The nanobody described here covers a surface of an Actinomycetota glutaredoxin where a helix lies beside a β-strand. The helix offers acidic side chains with a largely nonpolar patch between them, and the strand offers backbone groups for hydrogen bonding. All structures and binding effects below are computed predictions, not measurements.

Target sequence: MTGASPQPAGEPQLGATRVDITVVSTPACHYCADAELALTVIADRYPIHVRIVELESPEGLRLTARHRPAMSPLVLVNGQFFSAGRLPRKKLLAVLSTAIAEGTSSGDGSWVAS

Starting nanobody: QLQLQESGPGLVKPSETLSLTCTVSGGRISTSGNYWSWIRQPPGKGLEWIGHIKLSVGPYYNPSLENRVTISVDTSKNQFSLKLSSVTAADTAVYYCARSLIIYRDSFEYDYRGQGTLVTVSS

Modelled complex:
């Protein structure tokens, strides 16, 4: 319903669907820092929304119990398992390009600043 | 409860460095997994993300400003700071410090934000 055609005022709308990325991260984790930095750079060119979840938080524990990643960080794209450990940037960009193309045809998740 | 408070000079001369400090109370920067951000709003305009810092990741700055921006943390005082060099009248704005779990700068989804401080760049 609301996912079909949200109409919030005042937000820059690219016409492309925002891609939600979740990173289950911890401070003593080199791959986590690398992934977070890479995603910040990627955000300059792709309409991504990156949420950081602390590994030891209740949500982090639930996500790791569900997805059972072999190492940190656990990365989800639109709620689906994408990677664990070192972020495969090339694969990620391909997934992002596909998700944006499919999202524009479905029209949900309008990128709204809030 | 977590609170953020901006402090620093309200008036800065052109070509000088704007320097602001955000004091965090009710929580610790050093033990948080959050991003600590500076944003600004020029008069009559929308919010502009300046940059952020997370201790385990380091700082990242808006590419349009990055040559003039430094964001740093003083964990002993539980503060983080903004320095913006070579200011012009275009840097006149209300400056806010903020905390977020969100990397993507355009969302402006902050769970805590200071009240803001007006900085005017004028002779």
């Amino acid at each position: 319903m609301t996912g079909a055609s949200p109409q919030p005022a005042g937000e820059p709308q690219l016409g492309a669907t925002r891609v939600d990325i979740t990173v289950v991260s911890t401070p003593a984790c080199h791959y986590c820092a690398d992934a977070e930095l890479a995603l910040t750079v990627i955000a300059d060119r792709y309409p991504i929304h990156v949420r950081i979840v602390e590994l030891e938080s209740p949500e982090g524990l639930r996500l790791t119990a569900r997805h059972r990643p072999a190492m940190s960080p656990l990365v989800l794209v639109n709620g689906q398992f994408f990677s664990a450990g070192r972020l495969p940037r090339k694969k990620l960009l391909a997934v992002l390009s596909t998700a944006i193309a499919e999202g524009t045809s479905s029209g949900d998740g309008s990128w709204v600043a809030s | 409860q977590l609170q953020l408070q901006e402090s620093g000079p309200g008036l800065v001369k052109p070509s000088e460095t704007l320097s602001l400090t955000c004091t965090v109370s009710g929580g610790r920067i050093s033990t948080s997994g959050n991003y600590w951000s500076w944003i600004r709003q020029p008069p009559g305009k929308g919010l502009e993300w300046i940059g952020h810092i997370k201790l385990s990741v380091g700082p990242y700055y808006n590419p349009s400003l990055e040559n003039r921006v430094t964001i740093s943390v003083d964990t002993s005082k539980n503060q983080f700071s903004l320095k913006l060099s070579s200011v012009t009248a275009a840097d006149t704005a209300v400056y806010y410090c903020a905390r977020s779990l969100i990397i993507y700068r355009d969302s402006f989804e902050y769970d805590y934000r200071g009240q803001g401080t007006l900085v005017t760049v004028s002779s």

Numbering runs sequentially along each chain and follows no antibody scheme. In the starting model, the binder's CDR2 loop lies over the target helix from Ala33 to Asp44, CDR3 runs along the target strand from His49 to Ile52, and CDR1 reaches both. Each variant is made from, and compared with, the current lead, initially the starting nanobody.

## Variant 1: position 60

The first variant has lysine in place of Tyr60, a CDR2 residue that rests on target Thr40 and Val41 and hydrogen-bonds to target Asp44. The mutation is predicted to hurt binding badly, and no reliable complex emerges. Lysine could in principle pair with aspartate, but its flexible chain is probably a poor substitute for a ring lying across the helix.

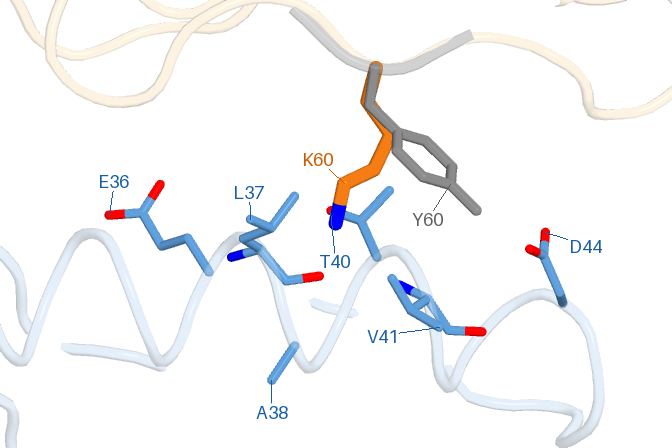
Lysine (orange) in place of Tyr60 (gray), laid onto the earlier pose, with target residues including Thr40, Val41 and Asp44 in blue. Only one of the repeated predictions is pictured each time, with dashes for its possible hydrogen bonds; the text counts only contacts that most of the models share.

## Variant 2: position 102

Arginine in place of Ile102 alters a CDR3 side chain that lies against target His49 and Arg51. Relative to the current lead, predicted complex formation is about the same, and the mutation is not kept. Arginine touches both residues, although it brings a like charge near target Arg51. Binder Ile103 loses contact with target Glu36, and binder Glu109 its hydrogen bond to target His49. Arginine's aliphatic stem may supply enough of the original packing.

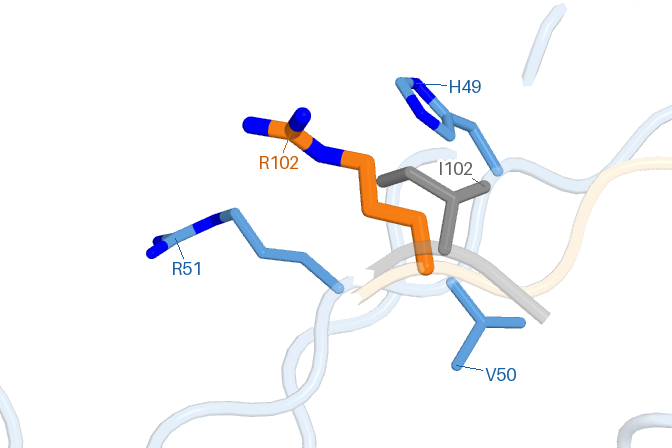
Arginine in place of Ile102, with target His49, Val50 and Arg51.

## Variant 3: position 102

The same contact with target His49 and Arg51 now receives phenylalanine in place of Ile102. The modelled complex is about equally stable, so the current lead stands. The ring keeps both partners while the binder shifts, bringing its Phe108 against target Pro6. Position 102 appears to accept quite different large side chains.

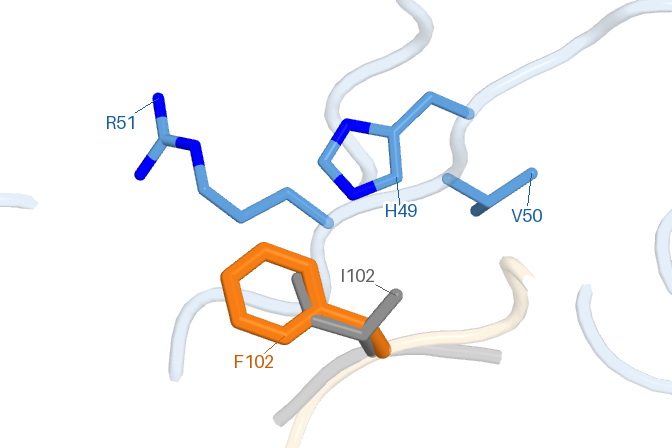
Phenylalanine in place of Ile102, with target His49, Val50 and Arg51.

## Variant 4: positions 103 and 109

This variant combines methionine in place of Ile103 with leucine in place of Glu109, both in CDR3. The isoleucine contacts target Glu36, Thr40, Val50 and Ile52 and shares a backbone hydrogen bond with Val50; the glutamate touches and hydrogen-bonds to target His49. The target is expected to find this binder a far looser partner, and the model cannot place it with confidence. Methionine may fit poorly between helix and strand, and leucine's side chain cannot hydrogen-bond, but the effects are not separable.

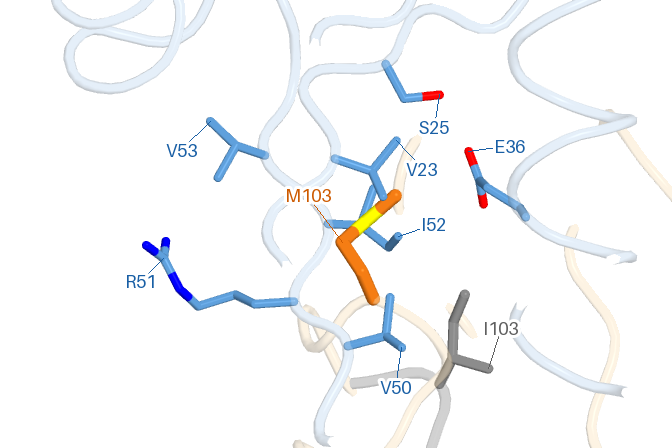
Methionine in place of Ile103, laid onto the earlier pose, with target Glu36, Val50 and Ile52.

## Variant 5: position 35

Phenylalanine in place of Tyr35 removes the hydroxyl from a CDR1 residue that hydrogen-bonds to target Glu36 and touches target Ile52. The binding prediction is a large loss, with no dependable pose. Because the ring is retained, the hydroxyl's bond to the carboxylate is probably what matters.

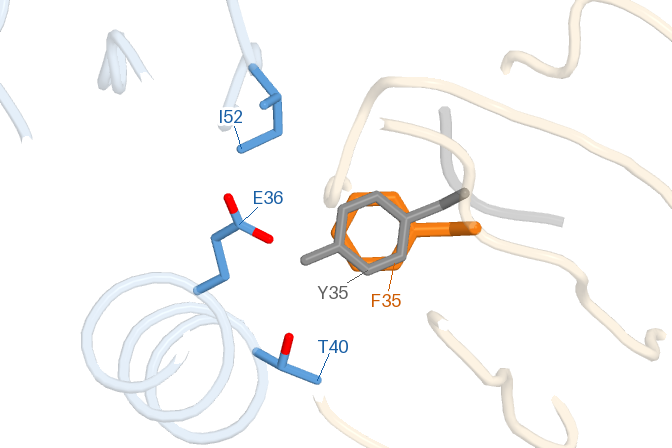
Phenylalanine in place of Tyr35, with target Glu36, Thr40 and Ile52.

## Variant 6: positions 52 and 104

Leucine in place of His52 in CDR2 accompanies valine in place of Tyr104 in CDR3. The original residues only graze target Thr40 and His49, respectively. In the model, the pair seems to hurt binding severely, leaving the binder's placement uncertain. Such light contacts do not explain the result, and neither mutation can be singled out.

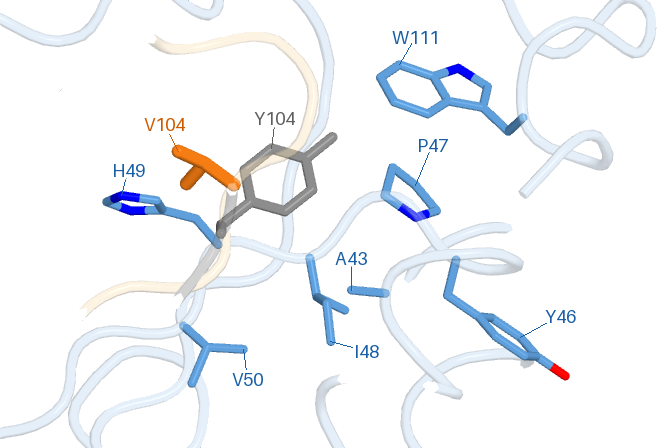
Valine in place of Tyr104, with target Ile48, His49 and Val50.

## Variant 7: position 56

Leucine in place of Ser56 enlarges a CDR2 residue that just brushes target Ala33. Relative to the current lead, it is predicted to strongly disfavor complex formation, and no trustworthy pose results. The old contact explains little; leucine may crowd the loop or disturb a turn that suits a small polar residue.

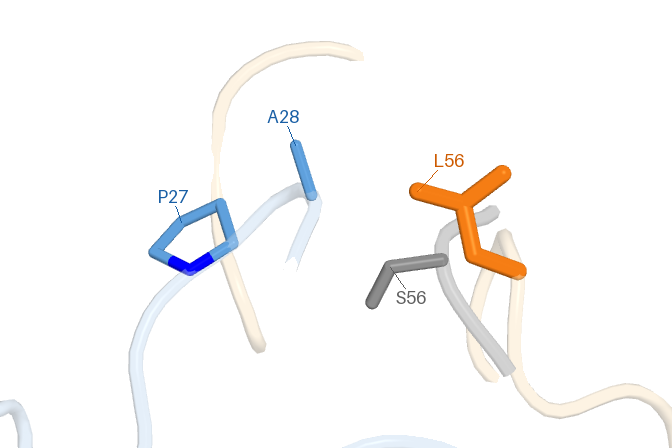
Leucine in place of Ser56, with target Pro27 and Ala28.

## Variant 8: positions 54 and 102

Here asparagine in place of Lys54 joins phenylalanine in place of Ile102. The CDR2 lysine forms a salt bridge with target Glu36, and the isoleucine meets target His49 and Arg51. Following these mutations, the computed complex is much less stable and has no well-defined arrangement. Since the phenylalanine alone is roughly neutral, the likely cause is the shorter, uncharged asparagine, which cannot make the salt bridge.

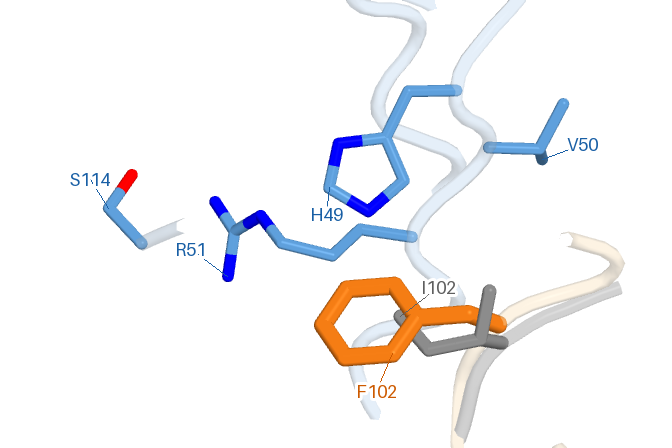
Phenylalanine in place of Ile102, with target His49, Val50, Arg51 and Ser114.

## Variant 9: position 103

Serine in place of Ile103 puts a small polar group where the binder touches target Glu36, Thr40, Val50 and Ile52. The result is predicted to be a far looser partner for the target, without a reliable pose. Serine retains the backbone groups for strand pairing, so the loss probably reflects missing hydrophobic bulk between helix and strand.

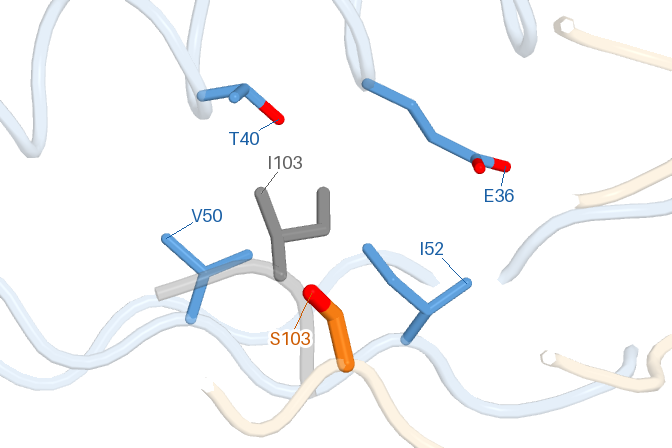
Serine in place of Ile103, with target Glu36, Thr40, Val50 and Ile52.

## Variant 10: positions 104 and 108

CDR3 receives methionine in place of Tyr104 and glycine in place of Phe108. The tyrosine skims target His49, and the phenylalanine has no lasting target contact. The binding prediction is a gain, and this variant becomes the current lead. Methionine settles against target His49, while glycine makes no steady contact. Binder Ile103 now reaches target Leu39, and binder Ile102 leaves target Arg51. Either the new packing or a more flexible loop could be responsible.

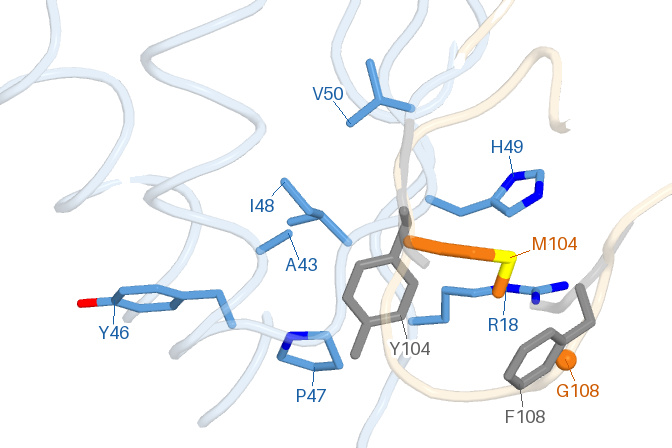
Methionine in place of Tyr104 and glycine in place of Phe108, with target Arg18, Ile48 and His49.

## Variant 11: positions 103 and 105

This variant has leucine in place of Ile103 and tyrosine in place of Arg105. In the current lead, the isoleucine contacts target Glu36, Leu39, Thr40 and Val50. The CDR3 arginine forms a salt bridge with target Asp44, hydrogen-bonds to the backbone of target Thr40 and touches target Ala43. Together the mutations are predicted to hurt binding greatly, and no credible pose is found. Altered packing, lost charge or both may be to blame.

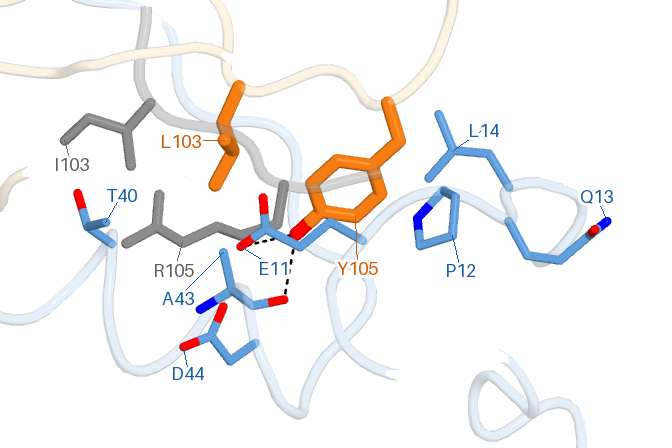
Leucine in place of Ile103 and tyrosine in place of Arg105, with target Thr40, Ala43 and Asp44.

## Variant 12: positions 60 and 109

Alanine in place of Tyr60 is paired with glycine in place of Glu109. The tyrosine covers target Thr40, Val41 and Asp44, hydrogen-bonding to the last, whereas the glutamate now only grazes target Arg18 and His49. Relative to the current lead, modelled complex formation is strongly disfavored, and the binder's position is unresolved. The tyrosine's broader contacts make its removal the likelier cause, although this variant does not isolate it.

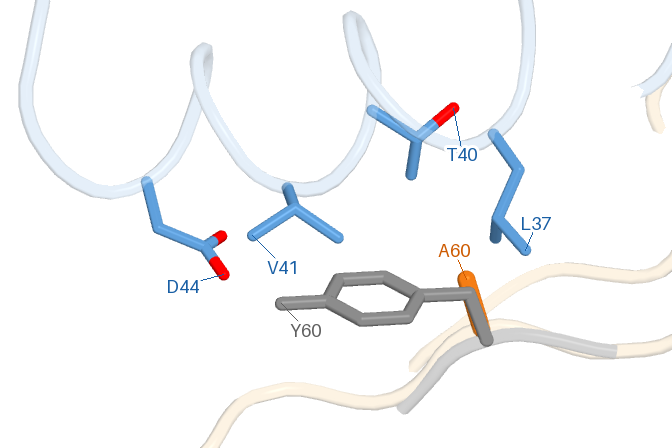
Alanine in place of Tyr60, laid onto the earlier pose, with target Thr40, Val41 and Asp44.

## Variant 13: position 101

Threonine in place of Leu101 changes a CDR3 residue that, in the current lead, scarcely reaches target Ile52. Following this mutation, the predicted complex is more stable, and the variant becomes the current lead. Threonine makes a backbone-to-backbone hydrogen bond with target Ile52, as leucine does in the starting design. Its β-branched side chain favors an extended backbone and may hold that pairing more steadily.

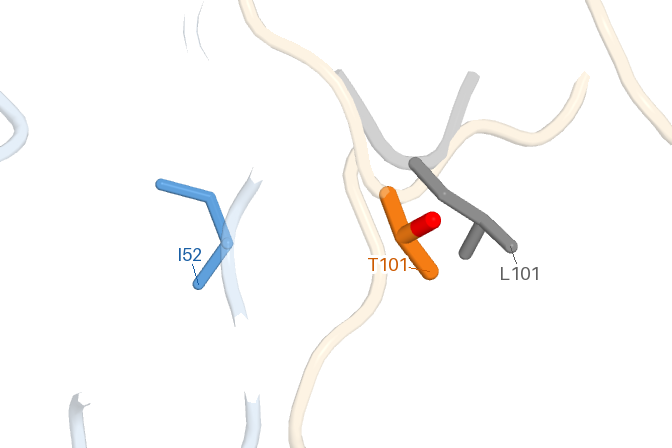
Threonine in place of Leu101, with target Ile52.

## Variant 14: position 103

Leucine in place of Ile103 now appears alone. The isoleucine sits against target Glu36, Leu39, Thr40 and Val50, with its backbone bonded to that valine. The target is expected to find this variant a much looser partner, and no convincing pose is obtained. The two side chains are isomers, which suggests that branching matters here beyond size and hydrophobicity.

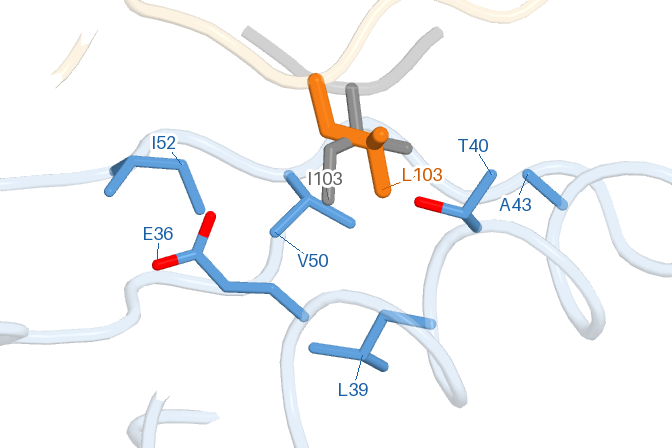
Leucine in place of Ile103, laid onto the earlier pose, with target Glu36, Leu39, Thr40 and Val50.

## Variant 15: position 105

Asparagine in place of Arg105 replaces the side chain that pairs with target Asp44, bonds to the backbone of target Thr40 and touches target Ala43. The binding prediction is a large loss. Asparagine keeps only the alanine contact, and binder Tyr60 no longer packs against target Asp44. This end of the helix appears to need arginine's charge and reach.

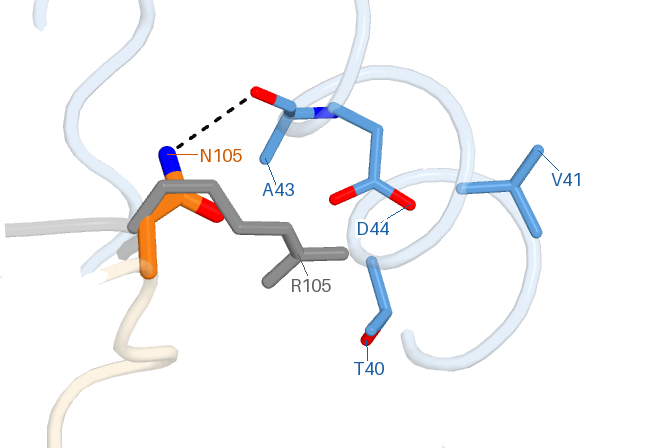
Asparagine in place of Arg105, with target Thr40, Ala43 and Asp44.

## Variant 16: positions 34 and 104

Tyrosine in place of Asn34 in CDR1 comes with tyrosine in place of Met104. Neither old residue contacts the target steadily in the current lead. The pair is predicted to help binding, and both mutations are carried forward. The binder shifts, and its Tyr104 lies against target Arg18, Ile48 and His49, while its Tyr34 makes no steady contact. Binder Ile102 and Glu109 regain packing with target Arg51 and His49, respectively, and binder Ile103 leaves target Leu39. The same Tyr104 makes little contact in the starting design, so its fit probably depends on the surrounding loops; neither mutation can take sole credit.

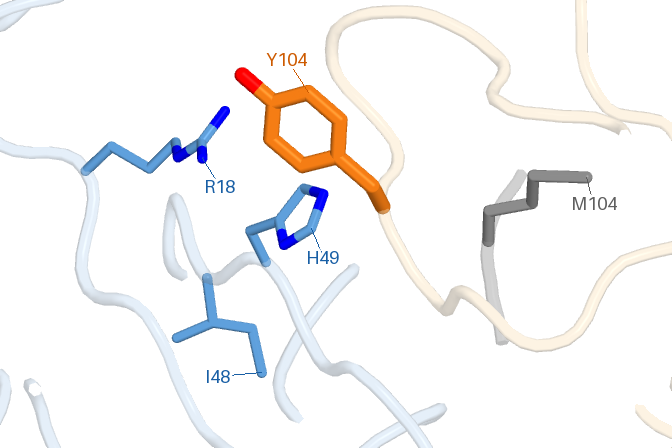
Tyrosine in place of Met104, with target Arg18, Ile48 and His49.

## Variant 17: position 103

Leucine in place of Ile103 is made in the new current lead, where isoleucine touches target Thr40 and Val50 and pairs with the valine's backbone. The mutation is predicted to strongly disfavor complex formation. Leucine keeps those interactions and adds target Glu36, Leu39 and Ile52, but the binder moves: its His52 loses target Thr40, and its Tyr104 loses target Arg18 and Ile48. Accommodating leucine's shape may come at the expense of the wider interface.

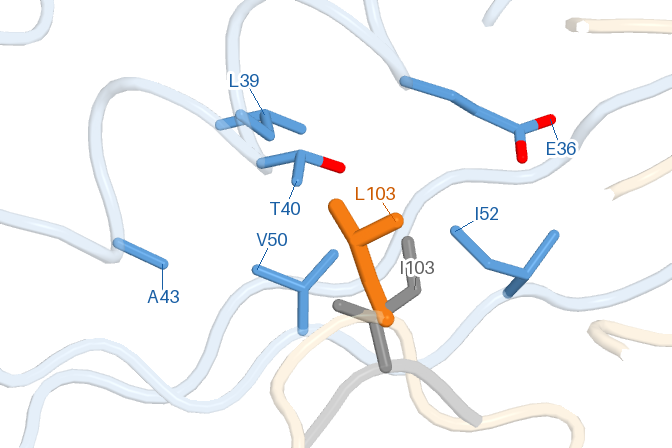
Leucine in place of Ile103, with target Glu36, Leu39, Thr40, Val50 and Ile52.

## The top-ranked design

Variant 16 ranks highest, with a confidently modelled interface and far better predicted binding than the starting nanobody. It carries tyrosine in place of Asn34, threonine in place of Leu101 and glycine in place of Phe108.

Final sequence: QLQLQESGPGLVKPSETLSLTCTVSGGRISTSGYYWSWIRQPPGKGLEWIGHIKLSVGPYYNPSLENRVTISVDTSKNQFSLKLSSVTAADTAVYYCARSTIIYRDSGEYDYRGQGTLVTVSS

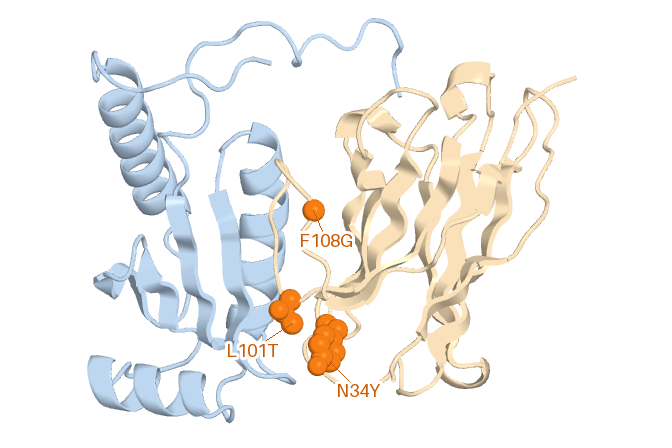
The whole final complex, with the target pale blue, the binder pale orange and side chains that differ from the start as orange spheres.

## What the target wants

Along the helix, the predictions favor giving each of two acidic residues both a positive charge and a tyrosine hydroxyl: binder Lys54 and Tyr35 for target Glu36, and binder Arg105 and Tyr60 for target Asp44. Along the strand, they favor backbone pairing through the binder's β-branched Thr101 and Ile103, with that isoleucine also reaching across to the helix. Binder position 102 tolerates isoleucine, arginine or phenylalanine, while support for Tyr34, Tyr104 and Gly108 comes only from paired mutations.

The predictions argue against removing those charges or hydroxyls, putting a bulky leucine at binder position 56, or exchanging binder Ile103, even for a residue as similar as leucine.